Side-chain swaps in a minibinder against a bacterial thioesterase

The target is a bacterial thioesterase: MFNEIKNFQRTDFLTSIPFRITDHNYGDHVANNVFVEYLHEGRVQFLSSLGYTEQDVEGVSLILSELWVKYANQAFYPDTLKLEMSATNFRGTRFDLIYRGFDQAGDLLVLARTEMAAINGETGKPIRMPEAFAGRFKR

The starting binder is: LRALREAAARLFESPRVRRVAPRIVVVRGVAERRLSTADVISMLAELGKVTLVDEVRVHVDGNRAVFTFYLDPDDPN

The predicted pose of the binder on its target:
């Protein structure tokens, strides 16, 4: 998982998200749980850049079915999270989002993967991932 | 494990928290309704406040969630 994500050859979306002073725990660094919140922010920004929300991607909603996070290094206010994202492994009702987070100096902070599932937003039942969405990332 | 059990009890009615290996703790929970993406992230954030980890895995199926925490060697809990 770690090397596969770290060495992924493509970036589909890039954003920069400054850490906030309130992200520190009692220690003196950004708390690990905060990275997950920033991954969520990045996912919303990525979908928004394509004209979507998590609730509406070509008529389906996306939910998280699996999450993997590896915390590689500590971050500190006022560091910036440079977040690279890619969509891959489209399979029936599901696909993966790959996340690579770096500080402003290029040092790795976090690696992650989310498995996203397409559902009918009203019934919660699985539905086929729209080809209009998946086709954007086939290479 | 006490703080993690207390946090899990605030999130789920009857959670199960087990140390399955020296550095691995599993939290299983059943919610009243289907867990949204925001629910999972919020729950992970709450559990993460009381557990120092270097890796996390989560599996979600409907109203059920399983969190696998890989504890940081420096975590006293």
């Amino acid at each position: 998982m770690f090397n596969e994500i770290k060495n992924f050859q493509r970036t589909d979306f890039l954003t920069s998200i400054p850490f906030r002073i309130t992200d520190h725990n009692y220690g003196d660094h950004v708390a690990n749980n905060v990275f997950v919140e920033y991954l969520h922010e990045g996912r919303v920004q990525f979908l928004s850049s394509l004209g979507y929300t998590e609730q509406d991607v070509e008529g389906v909603s996306l939910i998280l079915s699996e999450l993997w996070v590896k915390y590689a290094n500590q971050a500190f206010y006022p560091d910036t999270l440079k977040l690279e994202m890619s969509a891959t492994n489209f399979r029936g009702t599901r696909f993966d989002l790959i996340y690579r987070g770096f500080d402003q100096a290029g040092d790795l902070l976090v690696l992650a993967r989310t498995e996203m599932a397409a559902i009918n937003g009203e019934t919660g039942k699985p539905i086929r991932m729209p080809e209009a969405f998946a086709g954007r990332f086939k290479r | 494990l006490r703080a993690l059990r207390e946090a899990a009890a605030r999130l789920f009615e009857s959670p199960r928290v087990r140390r399955v290996a020296p550095r691995i703790v599993v939290v299983r929970g059943v919610a009243e309704r289907r867990l949204s993406t925001a629910d999972v992230i919020s729950m992970l954030a709450e559990l993460g406040k009381v557990t120092l980890v270097d890796e996390v895995r989560v599996h979600v199926d409907g109203n059920r969630a399983v969190f696998t925490f890989y504890l940081d060697p420096d975590d006293p809990n």

None of these binders has been made or tested, so every structure and every effect on binding is a computed prediction.

Which binds more strongly, the starting design or a variant with L to R at position 44? The starting design, by a wide predicted margin. L44, on the binder's second helix, rests against V36 in a target helix. With arginine, the binder cannot be placed reliably on the target, so there are no new contacts to read. A long, charged side chain probably suits this nonpolar spot poorly.

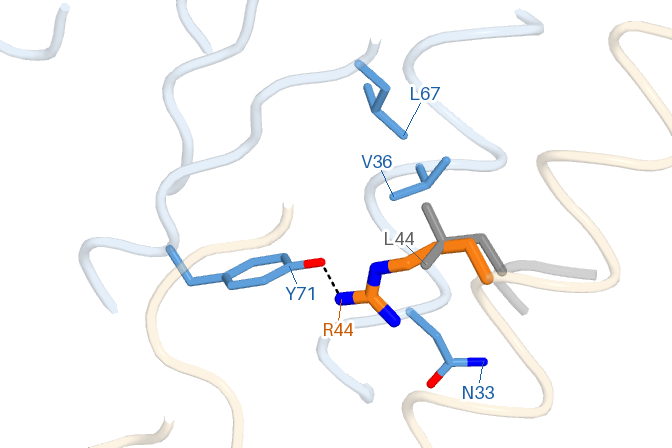
L to R at position 44, with the old side chain gray, the new one orange, and target N33, V36, L67 and Y71 blue. Only one of the repeated predictions is pictured each time, with dashes for its possible hydrogen bonds; the text follows the consensus of the predictions, so the two can differ.

Suppose V to T at position 58 were introduced: what would happen to binding? It is expected to weaken. V58, on the binder's third strand, forms a backbone hydrogen bond with target L67 and also packs against it. Threonine keeps the bond but loses the packing. The shapes are similar, so the likely cost is putting a hydroxyl in place of a methyl beside a leucine.

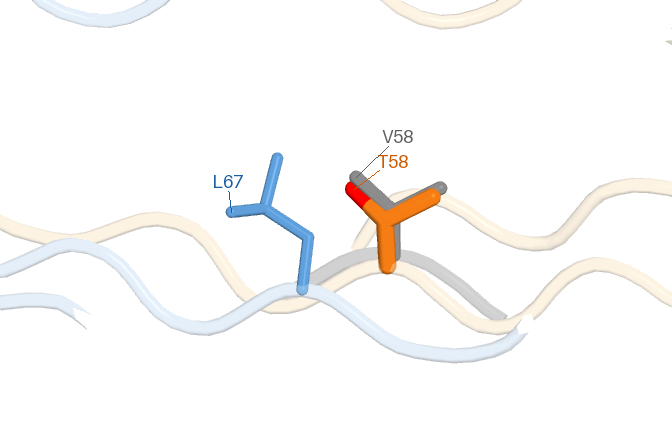
V to T at position 58, beside target L67.

Is A to S at position 38 a swap I'd regret ordering? Not really; predicted binding is about the same. Both side chains only graze target H40 from the second helix, and the added hydroxyl finds no steady partner there. Swaps that tie or lose are not carried forward, so alanine stays.

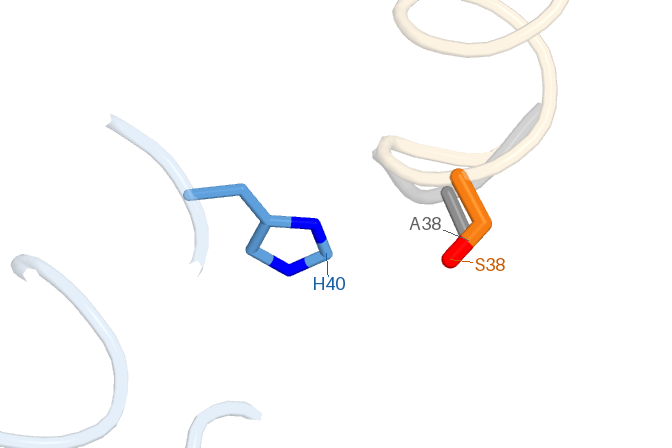
A to S at position 38, near target H40.

Which way does binding move with V to H at position 58? Sharply downward, in the prediction. Histidine retains both the backbone bond and the packing with target L67. Elsewhere, binder R34 gains contact with target I63, but binder T37 and V60 stop packing against target L64 and S65, respectively. The larger, more polar ring may disturb the fit around it.

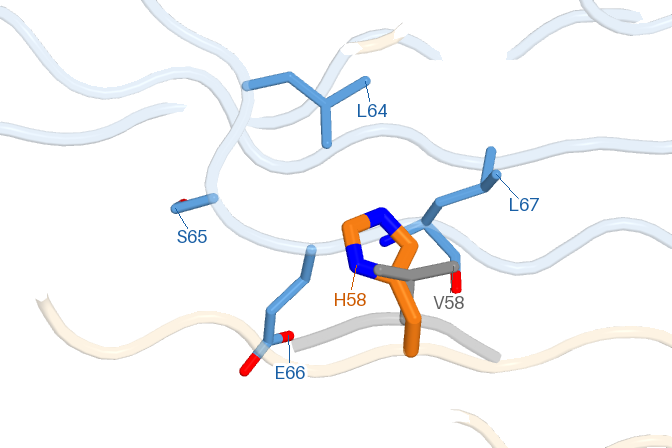
V to H at position 58, with target L64, S65, E66 and L67.

Does L to Q at position 52 make a better, worse or equivalent binder? An equivalent one, as modelled. This third-strand leucine only brushes target N32, and glutamine makes no lasting contact, so there seems to be little to lose.

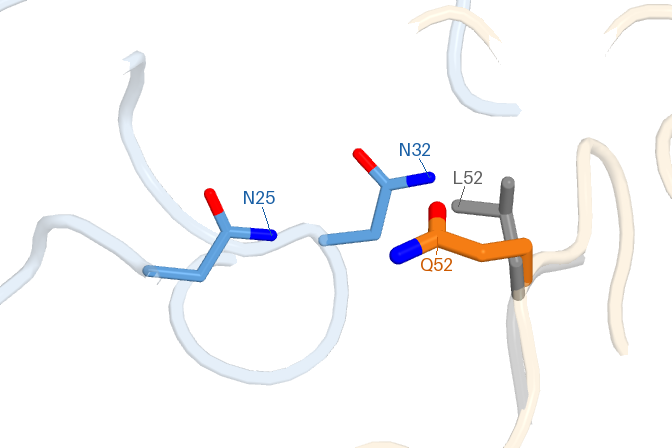
L to Q at position 52, with target N25 and N32.

Is K to H at position 49 an improvement or a regression? Neither; computed binding is on par with the starting design. On the second helix, lysine's faint contact with target N33 gives way to histidine lying against target Y26. Rings can pack well together, but this pairing brings no evident benefit.

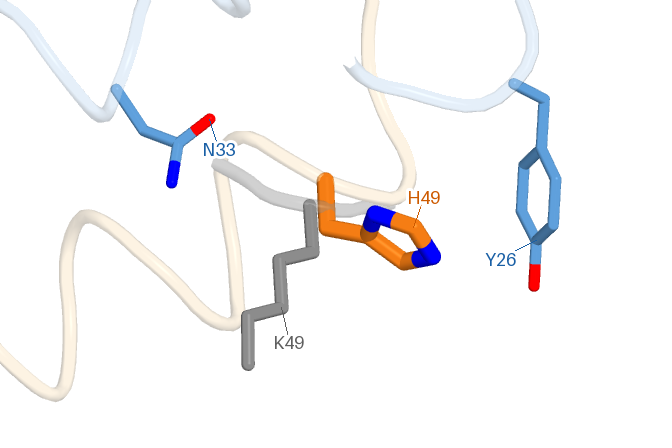
K to H at position 49, with target Y26 and N33.

How does T to S at position 37 rank against the starting design? The variant is predicted to bind more strongly, and it becomes the best design so far. Threonine, on the second helix, sits against target L64 and hydrogen-bonds to its backbone. Serine bonds to target E54 instead. Shedding the methyl may free the hydroxyl to reach the glutamate, a good hydrogen-bond acceptor.

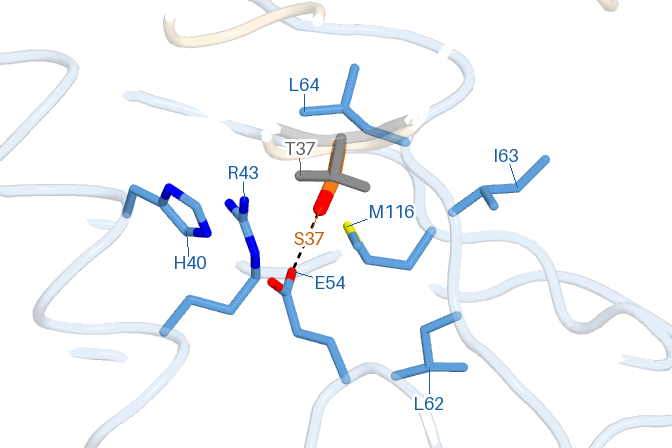
T to S at position 37, with target residues including E54 and L64.

What would happen if I to T at position 41 were added? Modelled binding improves, and T41 joins S37 in the best design so far. Isoleucine on the second helix lies against target V36, E37 and H40. Threonine keeps those contacts and adds a hydrogen bond to H40. Its methyl and hydroxyl plausibly match this partly polar patch better than a pure hydrocarbon does.

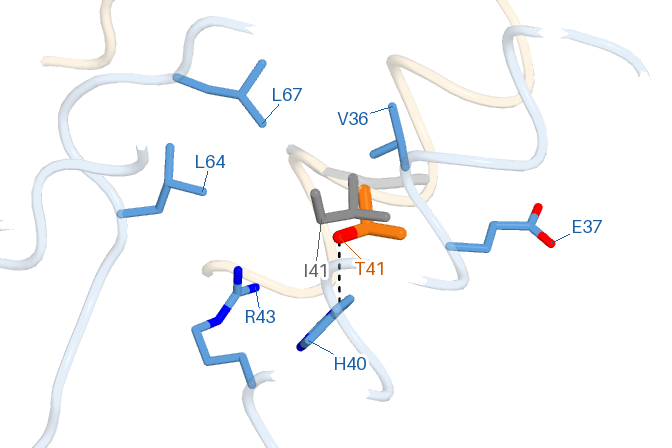
I to T at position 41, with target residues including V36, E37 and H40.

Would I regret ordering H to I at position 59? Not especially; binding is expected to hold level. Histidine and isoleucine alike only skim target S65 and E66. Side chains alternate sides along a strand, which may explain why this position tolerates a swap when neighbouring position 58 is so sensitive.

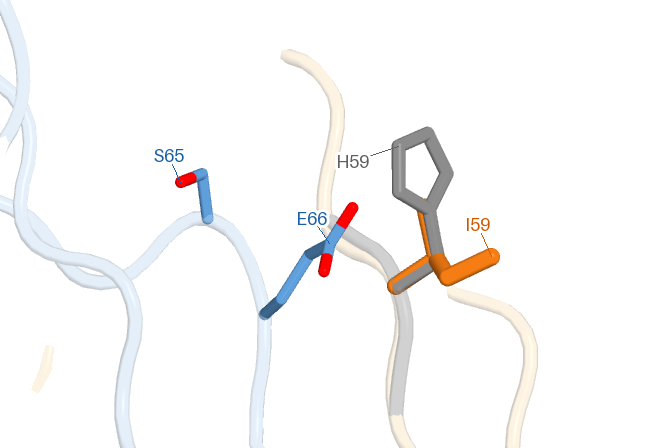
H to I at position 59, near target S65 and E66.

In which direction does H to T at position 59 shift binding? In neither, by the prediction. Threonine generally suits strands, but it engages target S65 and E66 as faintly as histidine does.

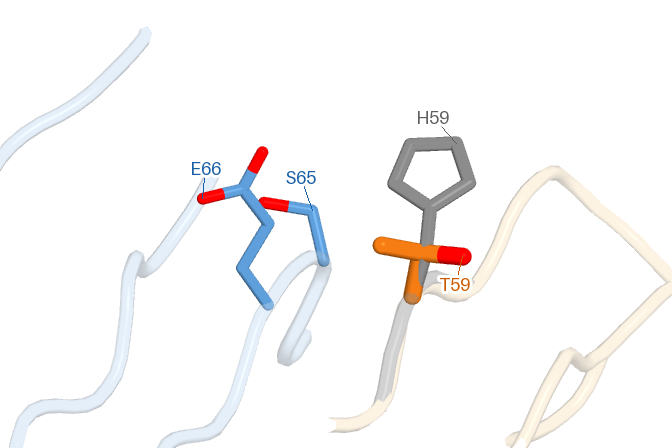
H to T at position 59, near target S65 and E66.

Is the binder better, worse or equivalent with G to L at position 48? Better, as computed, and the swap is carried forward. Glycine has no side chain and hardly reaches target N33 from the second helix, whereas leucine settles against target N32, N33 and V36, probably filling unused space. Binder K49 also gains packing with target N33, and binder V56 with target V69. In exchange, binder T41 loses contact with target V36, and binder L44 with target L67.

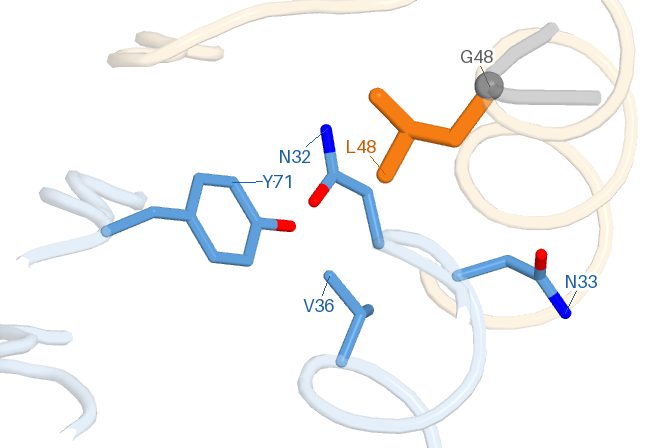
G to L at position 48, with target N32, N33, V36 and Y71.

Does L to H at position 52 improve on the best design so far or fall behind it? Neither; the two are predicted to be on par. Both side chains remain at the fringe of target N25 and N32. Binder L44 regains its contact with target L67, to no apparent advantage.

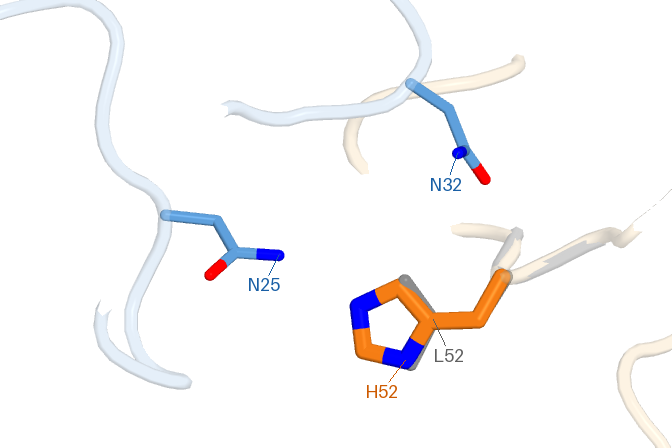
L to H at position 52, near target N25 and N32.

Which binds more strongly, the best design so far or a variant with A to T at position 45? They look equivalent in the prediction. Alanine, on the second helix, touches target E37. Threonine hydrogen-bonds to that glutamate and leans on target N33, while binder K49 loses its own packing with N33. The gains and the loss may cancel.

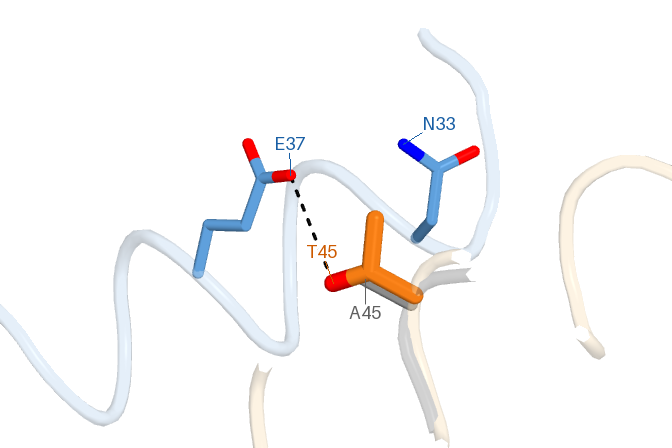
A to T at position 45, with target N33 and E37.

Suppose the binder carried R to H at position 57: how would binding respond? Little change is expected. Either side chain lies against target W68 from the third strand, and binder L44 picks up target L67 in the variant. Arginine and histidine both end in flat groups, which may serve equally well against tryptophan.

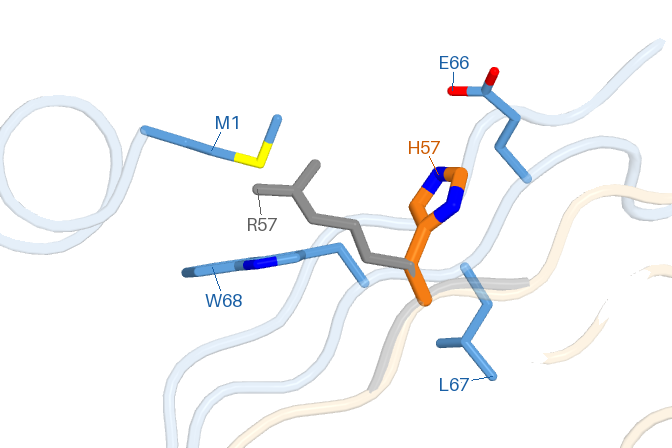
R to H at position 57, with target M1, E66, L67 and W68.

Is S to F at position 37 an order I'd regret? Probably; predicted binding gets worse. Phenylalanine spreads across target H40, R43, E54 and L64 but cannot make serine's hydrogen bond to E54. Binder T41 gains packing with target V36 while losing its contact with target E37 and its bond to H40. Binder L44 gains target L67, and binder R34 loses target I119. The added packing apparently does not repay the lost hydrogen bonds.

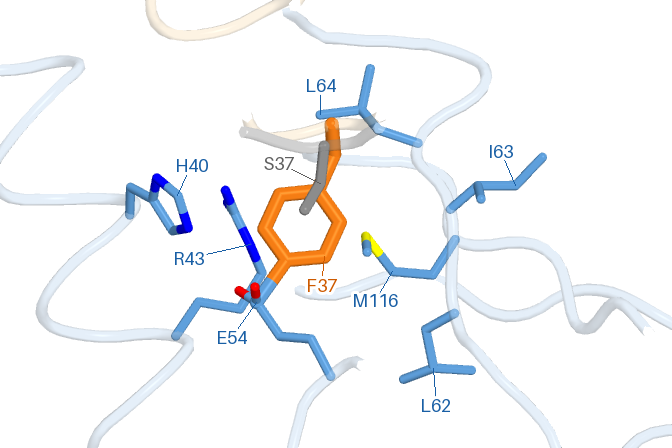
S to F at position 37, with target residues including H40, R43, E54 and L64.

With binder L48 in place, which way does H to T at position 59 move binding? Computed binding stays about level. Contact with target S65 and E66 is marginal before and after, and binder L44 meets target L67 again without a clear effect.

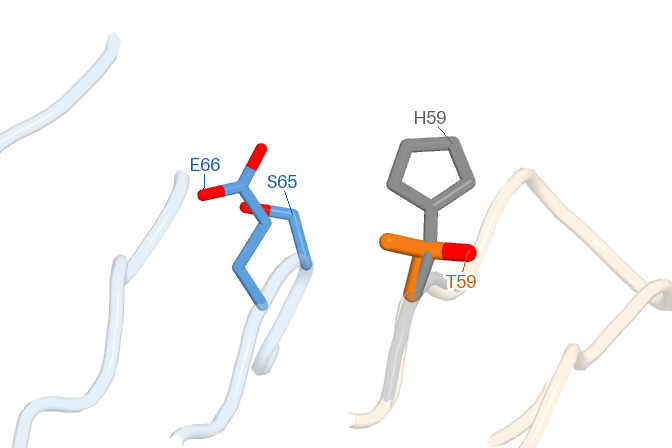
H to T at position 59, beside target S65 and E66.

How should N to W at position 77 be rated: better, worse or equivalent? Equivalent, as modelled. This loop residue ends the binder chain, and neither side chain holds a contact with the target, so tryptophan's large surface goes unused.

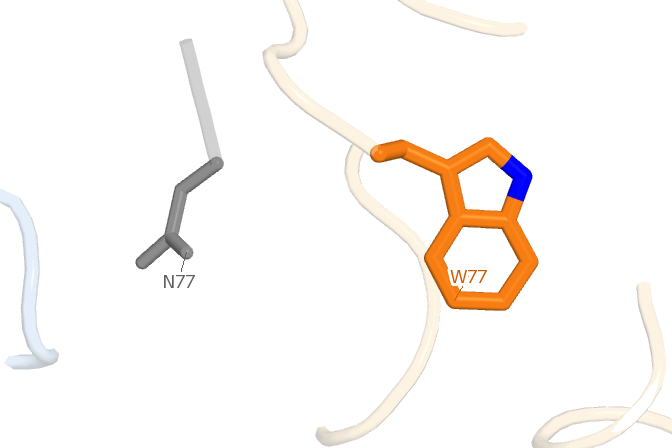
N to W at position 77, with the old binder laid onto the new pose and no target residue near enough to draw.

Is L to Y at position 48 an improvement or a regression over the best design so far? A large predicted regression. Tyrosine keeps leucine's contacts with target N32, N33 and V36 and adds packing and a hydrogen bond with target Y71, while binder V40 reaches target L64. However, binder A45, K49 and V53 lose their packing with target E37, N33 and Y71, respectively. The ring may be too large for the space, making its own contacts at its neighbours' expense.

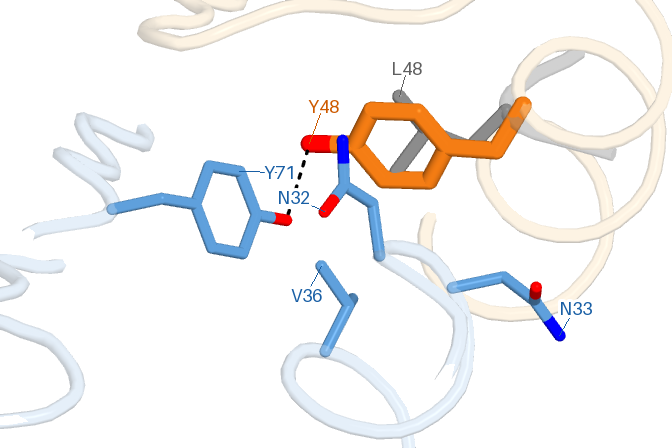
L to Y at position 48, with target N32, N33, V36 and Y71.

Where does L to F at position 35 rank against the best design so far? About level in predicted binding. Neither side chain engages the target steadily from this loop. Binder R34 trades its contact with target I119 for a hydrogen bond to the backbone of target G124, and binder V40 meets target L64, with no evident net gain.

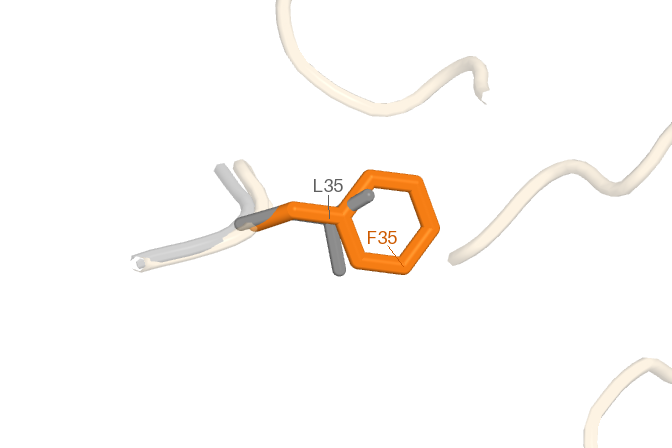
L to F at position 35, with no target residue near enough to draw.

The best design overall combines T to S at position 37, I to T at position 41 and G to L at position 48. It is predicted to bind far better than the start, with a confidently modelled interface. Its sequence is: LRALREAAARLFESPRVRRVAPRIVVVRGVAERRLSSADVTSMLAELLKVTLVDEVRVHVDGNRAVFTFYLDPDDPN

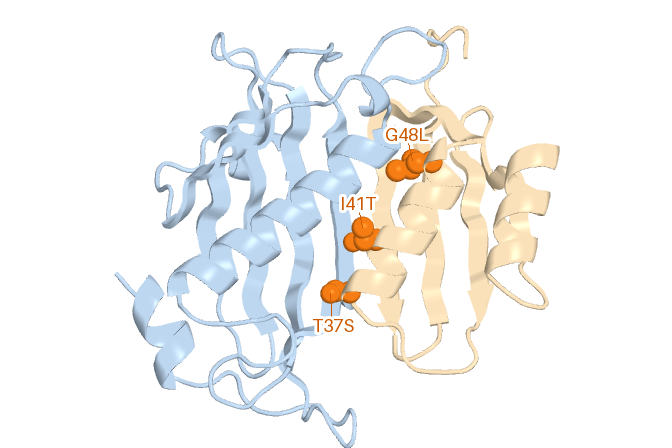
The whole final complex, with the target pale blue, the binder pale orange and the side chains that differ from the start as orange spheres.

What does this target want from a binder? The predictions favor a strand paired with the target's own, with binder D54, V56, V58 and V60 making backbone hydrogen bonds to target Y71, V69, L67 and S65, respectively. Along it, binder V53 meets target N32 and Y71, D54 forms a salt bridge with target K70, and binder E55 and R57 lie against target W68. Position 58 does best with compact, nonpolar valine, while position 57 accepts arginine or histidine.

On the binder's second helix, the predictions favor small hydroxyl side chains at positions 37 and 41, with serine bonding to target E54 and threonine to target H40. Farther along, they favor leucines at positions 44 and 48, around target V36. They argue against arginine at 44, polar or bulky replacements at 58, and aromatic rings at 37 or 48, even when those rings add contacts. The swaps tried at binder positions 35, 38, 45, 49, 52, 59 and 77 make little predicted difference.